The binder, an antibody Fv, covers a surface of strands and adjoining loops on an Imm53 family immunity protein from Pseudonocardiaceae. Tryptophans sit in the middle of this patch, with charged side chains around them.

Target sequence: MSGGELNPLQFLQGWYRDQCNEDWEHEFGIRMETLDNPGWHVVVDVVDTDLEGKKFERRWSEADESRWIWAAADGESYDLTCDPLSLEKGLEWFREFAEGAAYSPPMQREK

Starting Fv: VH: QITLKESGPTLVKPTQTLTLTCTVSGFSIADYMMHWIRQPPGKALEWLGVIWLLGTKLYNAAFMSRLTITKDNSKNQVVLTMNNMDPVDTATYYCARDNDDLDGLDYWGQGTLVTVSS VL: DIQMTQSPSSLSASVGDRVTITCKASQDVDYYVAWYQQKPGKAPKLLIYDASNRYTGVPDRFSGSGYGTDFTFTISSLQPEDIATYFCQQDFYGFLTFGQGTKLEIK

A model of the two together, with the target as the first chain:
Amino acid sequence: MSGGELNPLQFLQGWYRDQCNEDWEHEFGIRMETLDNPGWHVVVDVVDTDLEGKKFERRWSEADESRWIWAAADGESYDLTCDPLSLEKGLEWFREFAEGAAYSPPMQREK
Amino acid sequence: QITLKESGPTLVKPTQTLTLTCTVSGFSIADYMMHWIRQPPGKALEWLGVIWLLGTKLYNAAFMSRLTITKDNSKNQVVLTMNNMDPVDTATYYCARDNDDLDGLDYWGQGTLVTVSS
Amino acid sequence: DIQMTQSPSSLSASVGDRVTITCKASQDVDYYVAWYQQKPGKAPKLLIYDASNRYTGVPDRFSGSGYGTDFTFTISSLQPEDIATYFCQQDFYGFLTFGQGTKLEIK
Repeated sequence: MSGGELNPLQFLQGWYRDQCNEDWEHEFGIRMETLDNPGWHVVVDVVDTDLEGKKFERRWSEADESRWIWAAADGESYDLTCDPLSLEKGLEWFREFAEGAAYSPPMQREK
Repeated sequence: QITLKESGPTLVKPTQTLTLTCTVSGFSIADYMMHWIRQPPGKALEWLGVIWLLGTKLYNAAFMSRLTITKDNSKNQVVLTMNNMDPVDTATYYCARDNDDLDGLDYWGQGTLVTVSS
Repeated sequence: DIQMTQSPSSLSASVGDRVTITCKASQDVDYYVAWYQQKPGKAPKLLIYDASNRYTGVPDRFSGSGYGTDFTFTISSLQPEDIATYFCQQDFYGFLTFGQGTKLEIK
């Protein structure tokens, strides 16, 4: 099997395992459900993780009327909503969030 | 200079289909999400649905079986179609612009009262 | 489906009073809450977005606060022109829900 990068689901699984410490997983976790409209809704708790406090204003993408993603991070959770076929892409956005340096200090920290 | 105006019938009989048109000037509906909201007399606002820039449609689950939102960018118009009208659907119907920079509905039409009765 | 429960349903206050209206979300909505003013016979007007930011042209006496599930809207010194119904609204994951409204009257 070709080595290299994990797919977004494998990344999410590994990330979840890494948060488990016999305490965090008793109060926090990951919730996935389907929507009537139809689509997916995914919530990833980030409190007491390395991602706590990491924010972005909601981000959305629309490739066409059948392919849409809506996501936000408020420092306590990562929240994703998407069409039925865009779950993997939405989880790729979580990977980018978790691995990226999206949190930058304000310009005022530069002298 | 931004205006939204709802137009269509003000009286509809039960079981008929309602069609309302929101005509927009001052901005292009190709660049904004557009919402429909209604308000029964003396009651709360009810969100009906939204149409996104390229035509993605999200609806309130309570209405989705009989609700369609469409738009025509060349006419700058958003259209609400609601099937099988009932007297409980009597309300003022509003279209509104979603300002993605503000996370709010910053411009609303004046609304049109639709009465559903025999 | 996220529900917004507004309290109180109606309120009567005197000019100059501090007025407080609350909204409770049935789920965490972060700060994606807006507040609207609706005068009789008129469309709603946006007052507050993202829980605490005043929309352009909104007087300083109007303010909002909150995060997660508990949100507060305040008029610091009630004026006669503030007679209206006030609505909160969430927009957390792309589906909107309004509170049932608070009718504000002057004594």

All structures and outcomes here are computed from models rather than measured. Numbering runs sequentially along each chain, not by an antibody scheme. Each step is compared with the parent, meaning the best design so far.

## Step 1: heavy-chain 33, light-chain 93

Heavy-chain p.Met33Ala / light-chain p.Tyr93Leu ranks lower than the starting design. In CDR-H1, methionine rests against target Trp60 and Trp70, which alanine is too short to reach. In CDR-L3, leucine trades tyrosine's contact with target His41 for Trp70, Asp79 and Thr81. Other heavy-chain contacts with target Trp60 and Arg58 also lapse, so poorer packing is a plausible cause, though neither substitution is isolated.

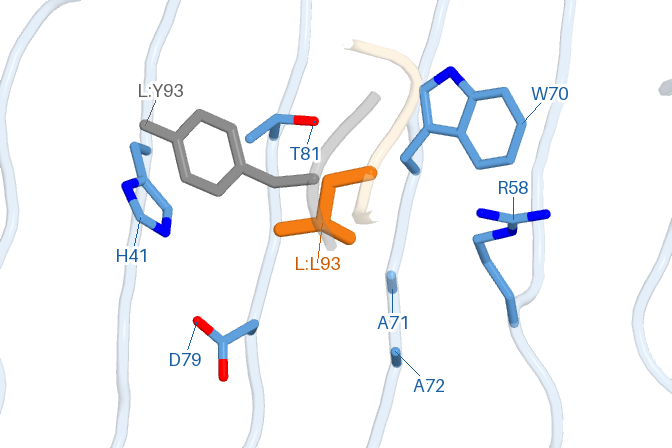
Light-chain p.Tyr93Leu, old side chain gray and new orange, with target residues including His41, Trp70 and Asp79 in blue. In every panel, a dashed line is a polar contact in that particular model; a bond that most other predictions lack is treated as absent in the text.

## Step 2: heavy-chain 52, light-chain 93

With heavy-chain p.Trp52Gly / light-chain p.Tyr93Arg, the modelled interaction gets much weaker. The parent's CDR-H2 tryptophan nestles among target Trp60, Glu62, Trp68 and Trp70, and glycine would leave that space empty. The variant cannot be placed reliably on the target, so the arginine's contribution is unknown.

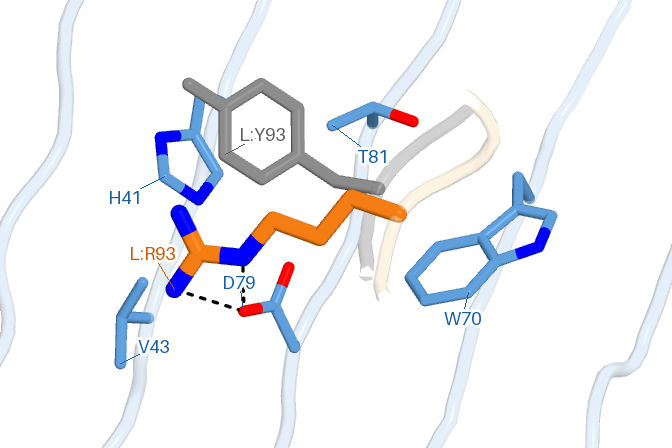
Light-chain p.Tyr93Arg near target His41, Trp70 and Asp79.

## Step 3: heavy-chain 52, light-chain 93

Heavy-chain p.Trp52Gly / light-chain p.Tyr93Lys is expected to be a far weaker binder. Lysine replaces the ring beside target His41, but the binding geometry is too uncertain to read new contacts. The deleted tryptophan side chain, shared with step 2, is the natural suspect.

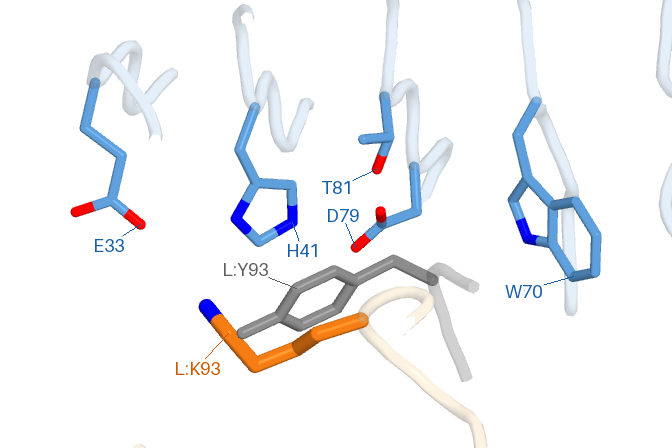
Light-chain p.Tyr93Lys, overlaid on the parent's pose, near target Glu33, His41 and Asp79.

## Step 4: heavy-chain 52

Heavy-chain p.Trp52Asn alone is predicted to be severely damaging. No dependable complex emerges, and this time the position is isolated. A small polar amide presumably cannot replace the broad indole surface that fits among the target's tryptophans.

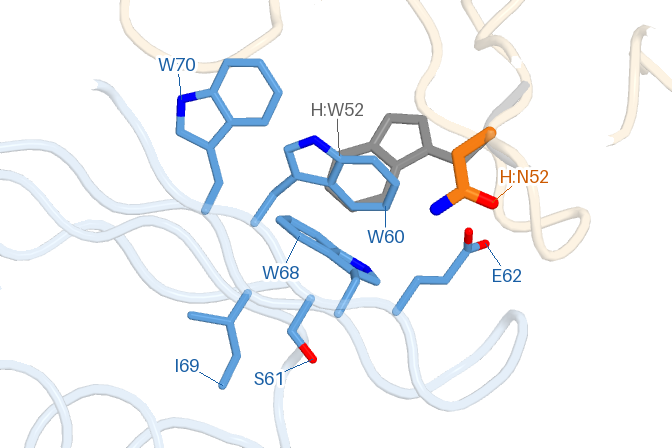
Heavy-chain p.Trp52Asn, overlaid on the parent's pose, with target Trp60, Trp68 and Trp70.

## Step 5: heavy-chain 52, light-chain 31

Heavy-chain p.Trp52Lys / light-chain p.Tyr31His ranks far lower, and its placement is unreliable. Lysine can interact favorably with aromatic rings, but it lacks tryptophan's flat bulk. Since the CDR-L1 tyrosine only grazes target Glu57, the heavy-chain substitution is the likelier cause.

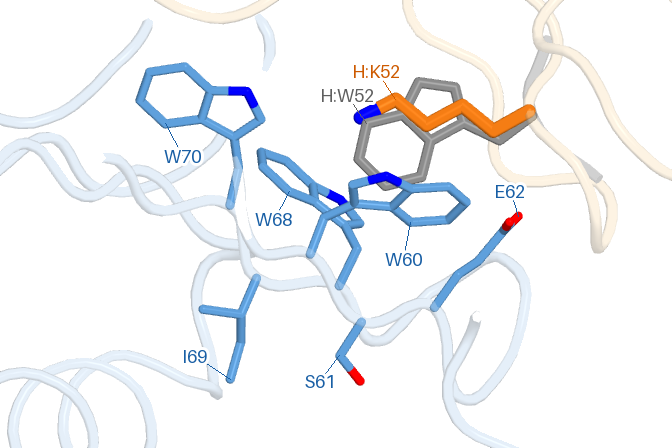
Heavy-chain p.Trp52Lys beside target Trp60, Glu62, Trp68 and Trp70.

## Step 6: heavy-chain 103

Heavy-chain p.Asp103His is predicted to be beneficial and is carried forward. This CDR-H3 position gives up a salt bridge to target Arg58, but histidine still lies against that arginine and also reaches target Glu57. Heavy-chain Leu53 gains contact with target Arg109. The ring may pack better, and removing a negative charge near a glutamate may outweigh the lost ion pair.

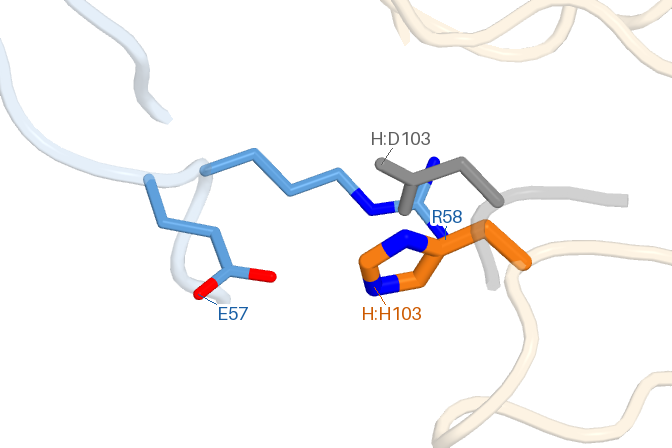
Heavy-chain p.Asp103His with target Glu57 and Arg58.

## Step 7: heavy-chain 56, light-chain 92

Heavy-chain p.Thr56Leu / light-chain p.Phe92Thr is predicted to be deleterious. In CDR-H2, leucine keeps the backbone hydrogen bond to target Glu62 but lacks the hydroxyl that bonds to Glu62 and the Asp64 backbone. In CDR-L3, threonine loses phenylalanine's contact with target Asp79 and its backbone bond to Trp70. The salt bridge from heavy-chain Lys57 to target Glu65 also goes. Either substitution could be responsible.

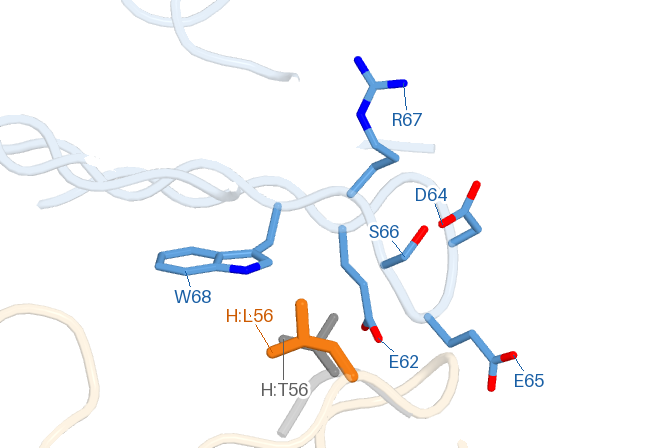
Heavy-chain p.Thr56Leu along target Glu62, Asp64, Glu65 and Trp68.

## Step 8: light-chain 95

Light-chain p.Phe95His is expected to give a weaker binder. The CDR-L3 phenylalanine leans on target Leu35 and Asn37, whereas histidine merely brushes Asn37. A smaller, more polar ring probably suits the leucine less well. A new salt bridge from heavy-chain Asp101 to target Arg109 does not compensate.

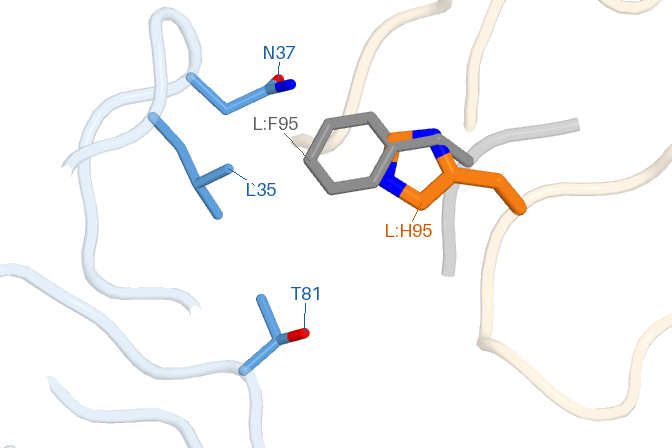
Light-chain p.Phe95His near target Leu35, Asn37 and Thr81.

## Step 9: light-chain 91

The modelled interaction gets weaker with light-chain p.Asp91Tyr. The CDR-L3 aspartate holds target Arg58 through a salt bridge and a backbone hydrogen bond, while tyrosine hardly engages it. Light-chain Tyr32 also lets go of that arginine, and light-chain Phe92 loses its backbone bond to target Trp70, suggesting that the bulky ring unsettles its neighbors.

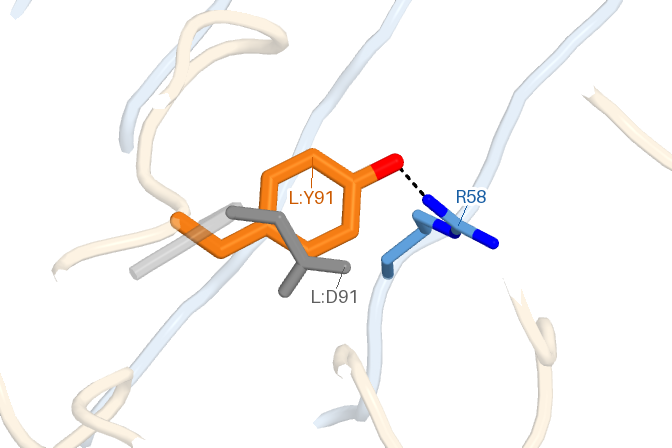
Light-chain p.Asp91Tyr beside target Arg58.

## Step 10: heavy-chain 58, light-chain 92

Heavy-chain p.Leu58Asn / light-chain p.Phe92Asn ranks far below the parent. The CDR-H2 leucine normally covers target Asn37 and Trp68, and the phenylalanine meets target Asp79. Amides at both sites probably remove useful nonpolar surface, but there is no trustworthy complex to inspect and the effects cannot be separated.

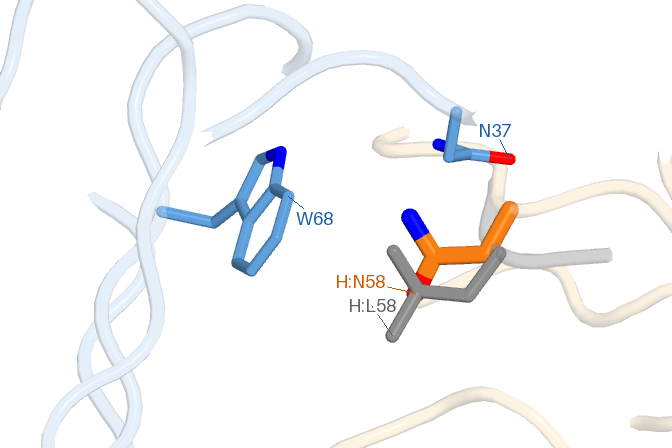
Heavy-chain p.Leu58Asn with target Asn37 and Trp68.

## Step 11: heavy-chain 52, light-chain 94

Heavy-chain p.Trp52Asp / light-chain p.Gly94Val is predicted to be strongly deleterious, with no settled binding mode. Aspartate would put a negative charge among the target's tryptophans and beside its Glu62, which could explain the result. The CDR-L3 glycine only skims target Trp70, and valine's effect there remains unknown.

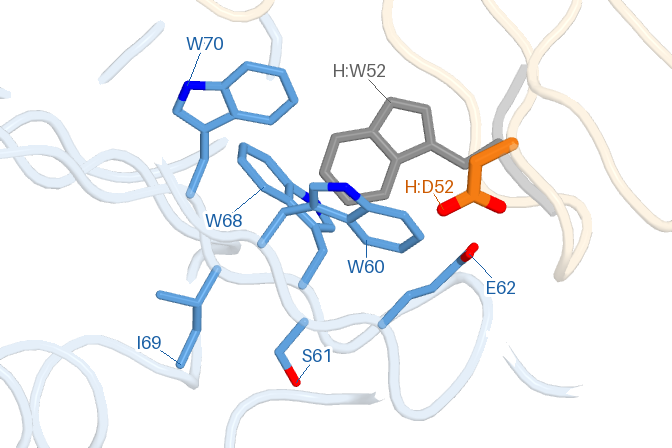
Heavy-chain p.Trp52Asp, overlaid on the parent's pose, with target Trp60, Glu62, Trp68 and Trp70.

## Step 12: light-chain 92 and 95

Light-chain p.Phe92Val / p.Phe95Ile ranks lower. Valine keeps the backbone bond to target Trp70 but loses Asp79, while isoleucine leaves target Leu35 and scarcely reaches Asn37. Light-chain Asp91 also drops its backbone bond to target Arg58. Both replacements are hydrophobic, so ring size or shape seems to matter at one or both sites.

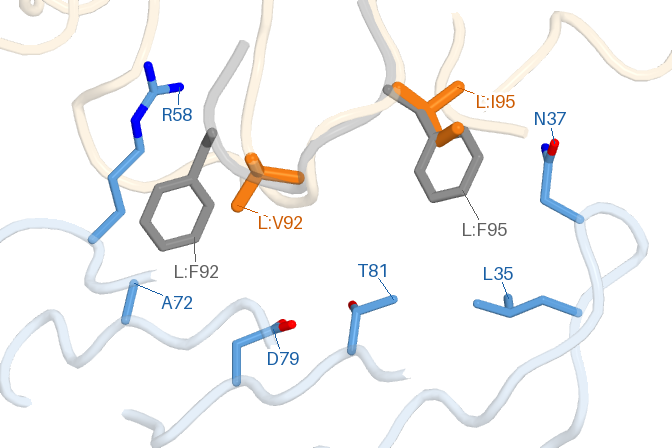
Light-chain p.Phe92Val / p.Phe95Ile near target Leu35, Asn37, Arg58 and Asp79.

## Step 13: heavy-chain 56

Heavy-chain p.Thr56Val is predicted to be neutral, and the parent keeps threonine. Similarly shaped valine retains the backbone bond to target Glu62 and the fit against Glu62, Glu65 and Trp68. The lost hydroxyl bonds apparently add little, which points to leucine's shape or the light-chain substitution as the cost in step 7.

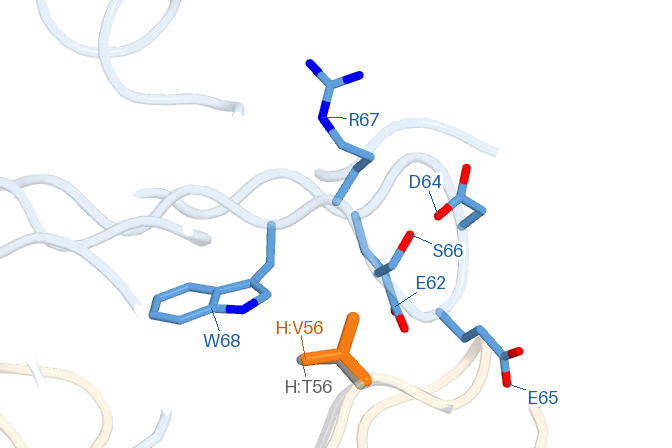
Heavy-chain p.Thr56Val beside target Glu62, Glu65 and Trp68.

## Step 14: heavy-chain 54 and 56

Heavy-chain p.Leu54Trp / p.Thr56Phe is expected to be a much weaker binder. In the parent, both CDR-H2 residues bond to target Glu62 through their backbones and lie close to its Asp64. Large rings may crowd this snug turn, although the variant's position is too uncertain to confirm a clash.

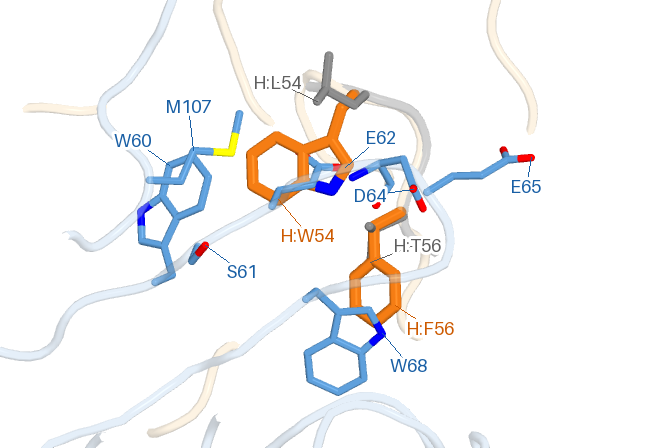
Heavy-chain p.Leu54Trp / p.Thr56Phe, overlaid on the parent's pose, near target Glu62, Asp64 and Trp68.

## Step 15: light-chain 32 and 94

With light-chain p.Tyr32Ile / p.Gly94Pro, the modelled interaction gets stronger, and both substitutions join the parent. In CDR-L1, isoleucine stays against target Arg58 without tyrosine's bond to its backbone. Proline turns glycine's glancing contact into packing against target Trp70 and Thr81, and light-chain Tyr93 gains a hydrogen bond to target Asp79. Proline may fill space and stiffen CDR-L3, but the gain belongs to the pair.

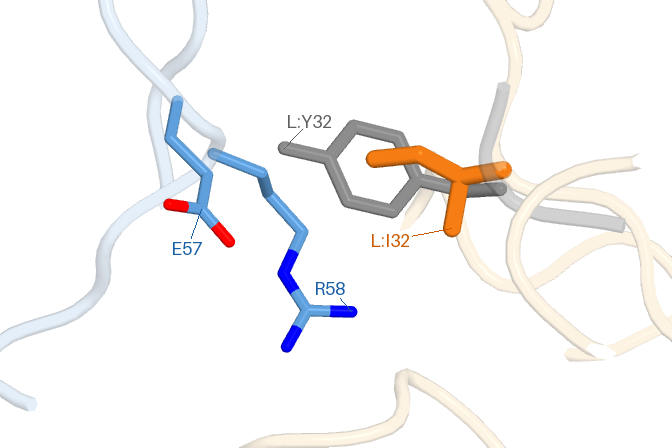
Light-chain p.Tyr32Ile with target Glu57 and Arg58.

## Step 16: light-chain 32 and 95

Light-chain p.Ile32Ala / p.Phe95Tyr is predicted to be damaging. Alanine no longer reaches target Arg58, which also loses its bond to the light-chain Asp91 backbone, though it gains a salt bridge with heavy-chain Asp98. Tyrosine preserves the contacts with target Leu35 and Asn37. The truncation looks the likelier cause, but a cost from the added hydroxyl cannot be excluded.

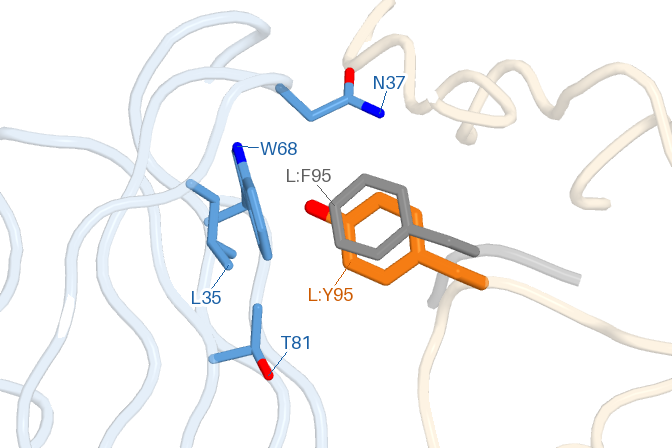
Light-chain p.Phe95Tyr near target Leu35, Asn37 and Trp68.

## Step 17: light-chain 91 and 93

Light-chain p.Asp91Ser / p.Tyr93Arg ranks higher and becomes the parent. Serine keeps the backbone bond to target Arg58 and replaces the salt bridge with a hydrogen bond. Arginine forms a salt bridge with target Asp79, where tyrosine offers a hydrogen bond, and also bonds to target His41. Light-chain Asp30 no longer sits close to the like-charged target Asp74. Together the substitutions make CDR-L3 more positive, which plausibly suits this acidic edge.

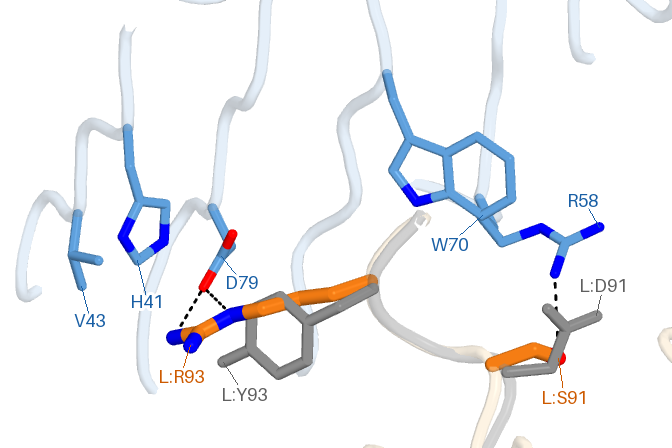
Light-chain p.Asp91Ser / p.Tyr93Arg with target His41, Arg58 and Asp79.

## Step 18: heavy-chain 56

On this parent, heavy-chain p.Thr56Val is predicted to be tolerated, ranking about the same, and is not kept. Valine retains the backbone bond to target Glu62 and rests against Glu62, Glu65 and Trp68. The hydroxyl bonds disappear, as does the salt bridge from heavy-chain Lys57 to target Glu65, so these seem dispensable here.

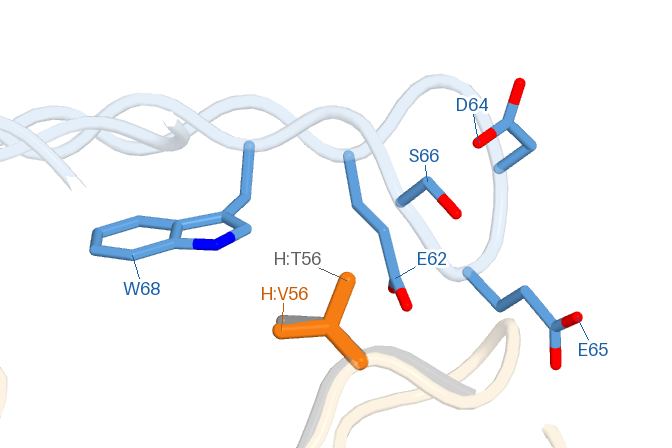
Heavy-chain p.Thr56Val along target Glu62, Asp64, Glu65 and Trp68.

## What the predictions favor

The best design comes from step 17 and is expected to be a far stronger binder than the start. It carries heavy-chain p.Asp103His and light-chain p.Tyr32Ile / p.Asp91Ser / p.Tyr93Arg / p.Gly94Pro.

Final Fv: VH: QITLKESGPTLVKPTQTLTLTCTVSGFSIADYMMHWIRQPPGKALEWLGVIWLLGTKLYNAAFMSRLTITKDNSKNQVVLTMNNMDPVDTATYYCARDNDDLHGLDYWGQGTLVTVSS VL: DIQMTQSPSSLSASVGDRVTITCKASQDVDYIVAWYQQKPGKAPKLLIYDASNRYTGVPDRFSGSGYGTDFTFTISSLQPEDIATYFCQQSFRPFLTFGQGTKLEIK

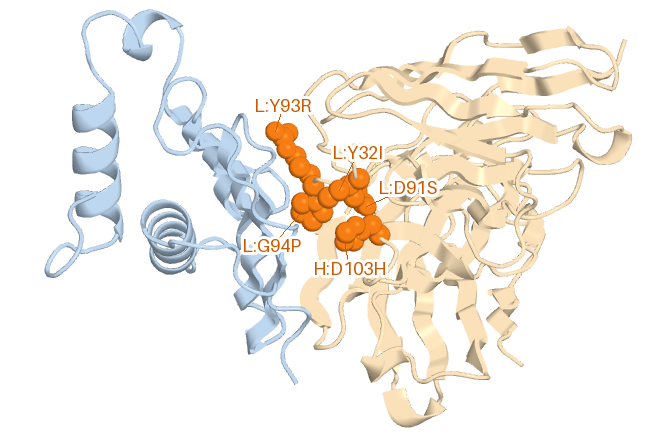
The final complex, with the target pale blue, the binder pale orange and side chains that differ from the start as orange spheres.

Above all, the predictions favor tryptophan at heavy-chain 52, set among target Trp60, Trp68 and Trp70. Paired substitutions suggest keeping nonpolar heavy-chain Met33 and Leu58 beside it. The CDR-H2 backbone grips target Glu62, and a compact, branched threonine or valine suits heavy-chain 56.

Around target Arg58, the favored set is heavy-chain His103 with light-chain Ile32 and Ser91, offering packing and hydrogen bonds while heavy-chain Asp100 supplies a salt bridge. The light chain fares best with phenylalanines at 92 and 95, proline at 94 against target Trp70, and arginine at 93 facing target Asp79, though much of that evidence comes from pairs.

The models disfavor small or charged residues at heavy-chain 52, large rings at heavy-chain 54 and 56 together, tyrosine at light-chain 91, and smaller or more polar side chains that give up the packing of the CDR-L3 phenylalanines.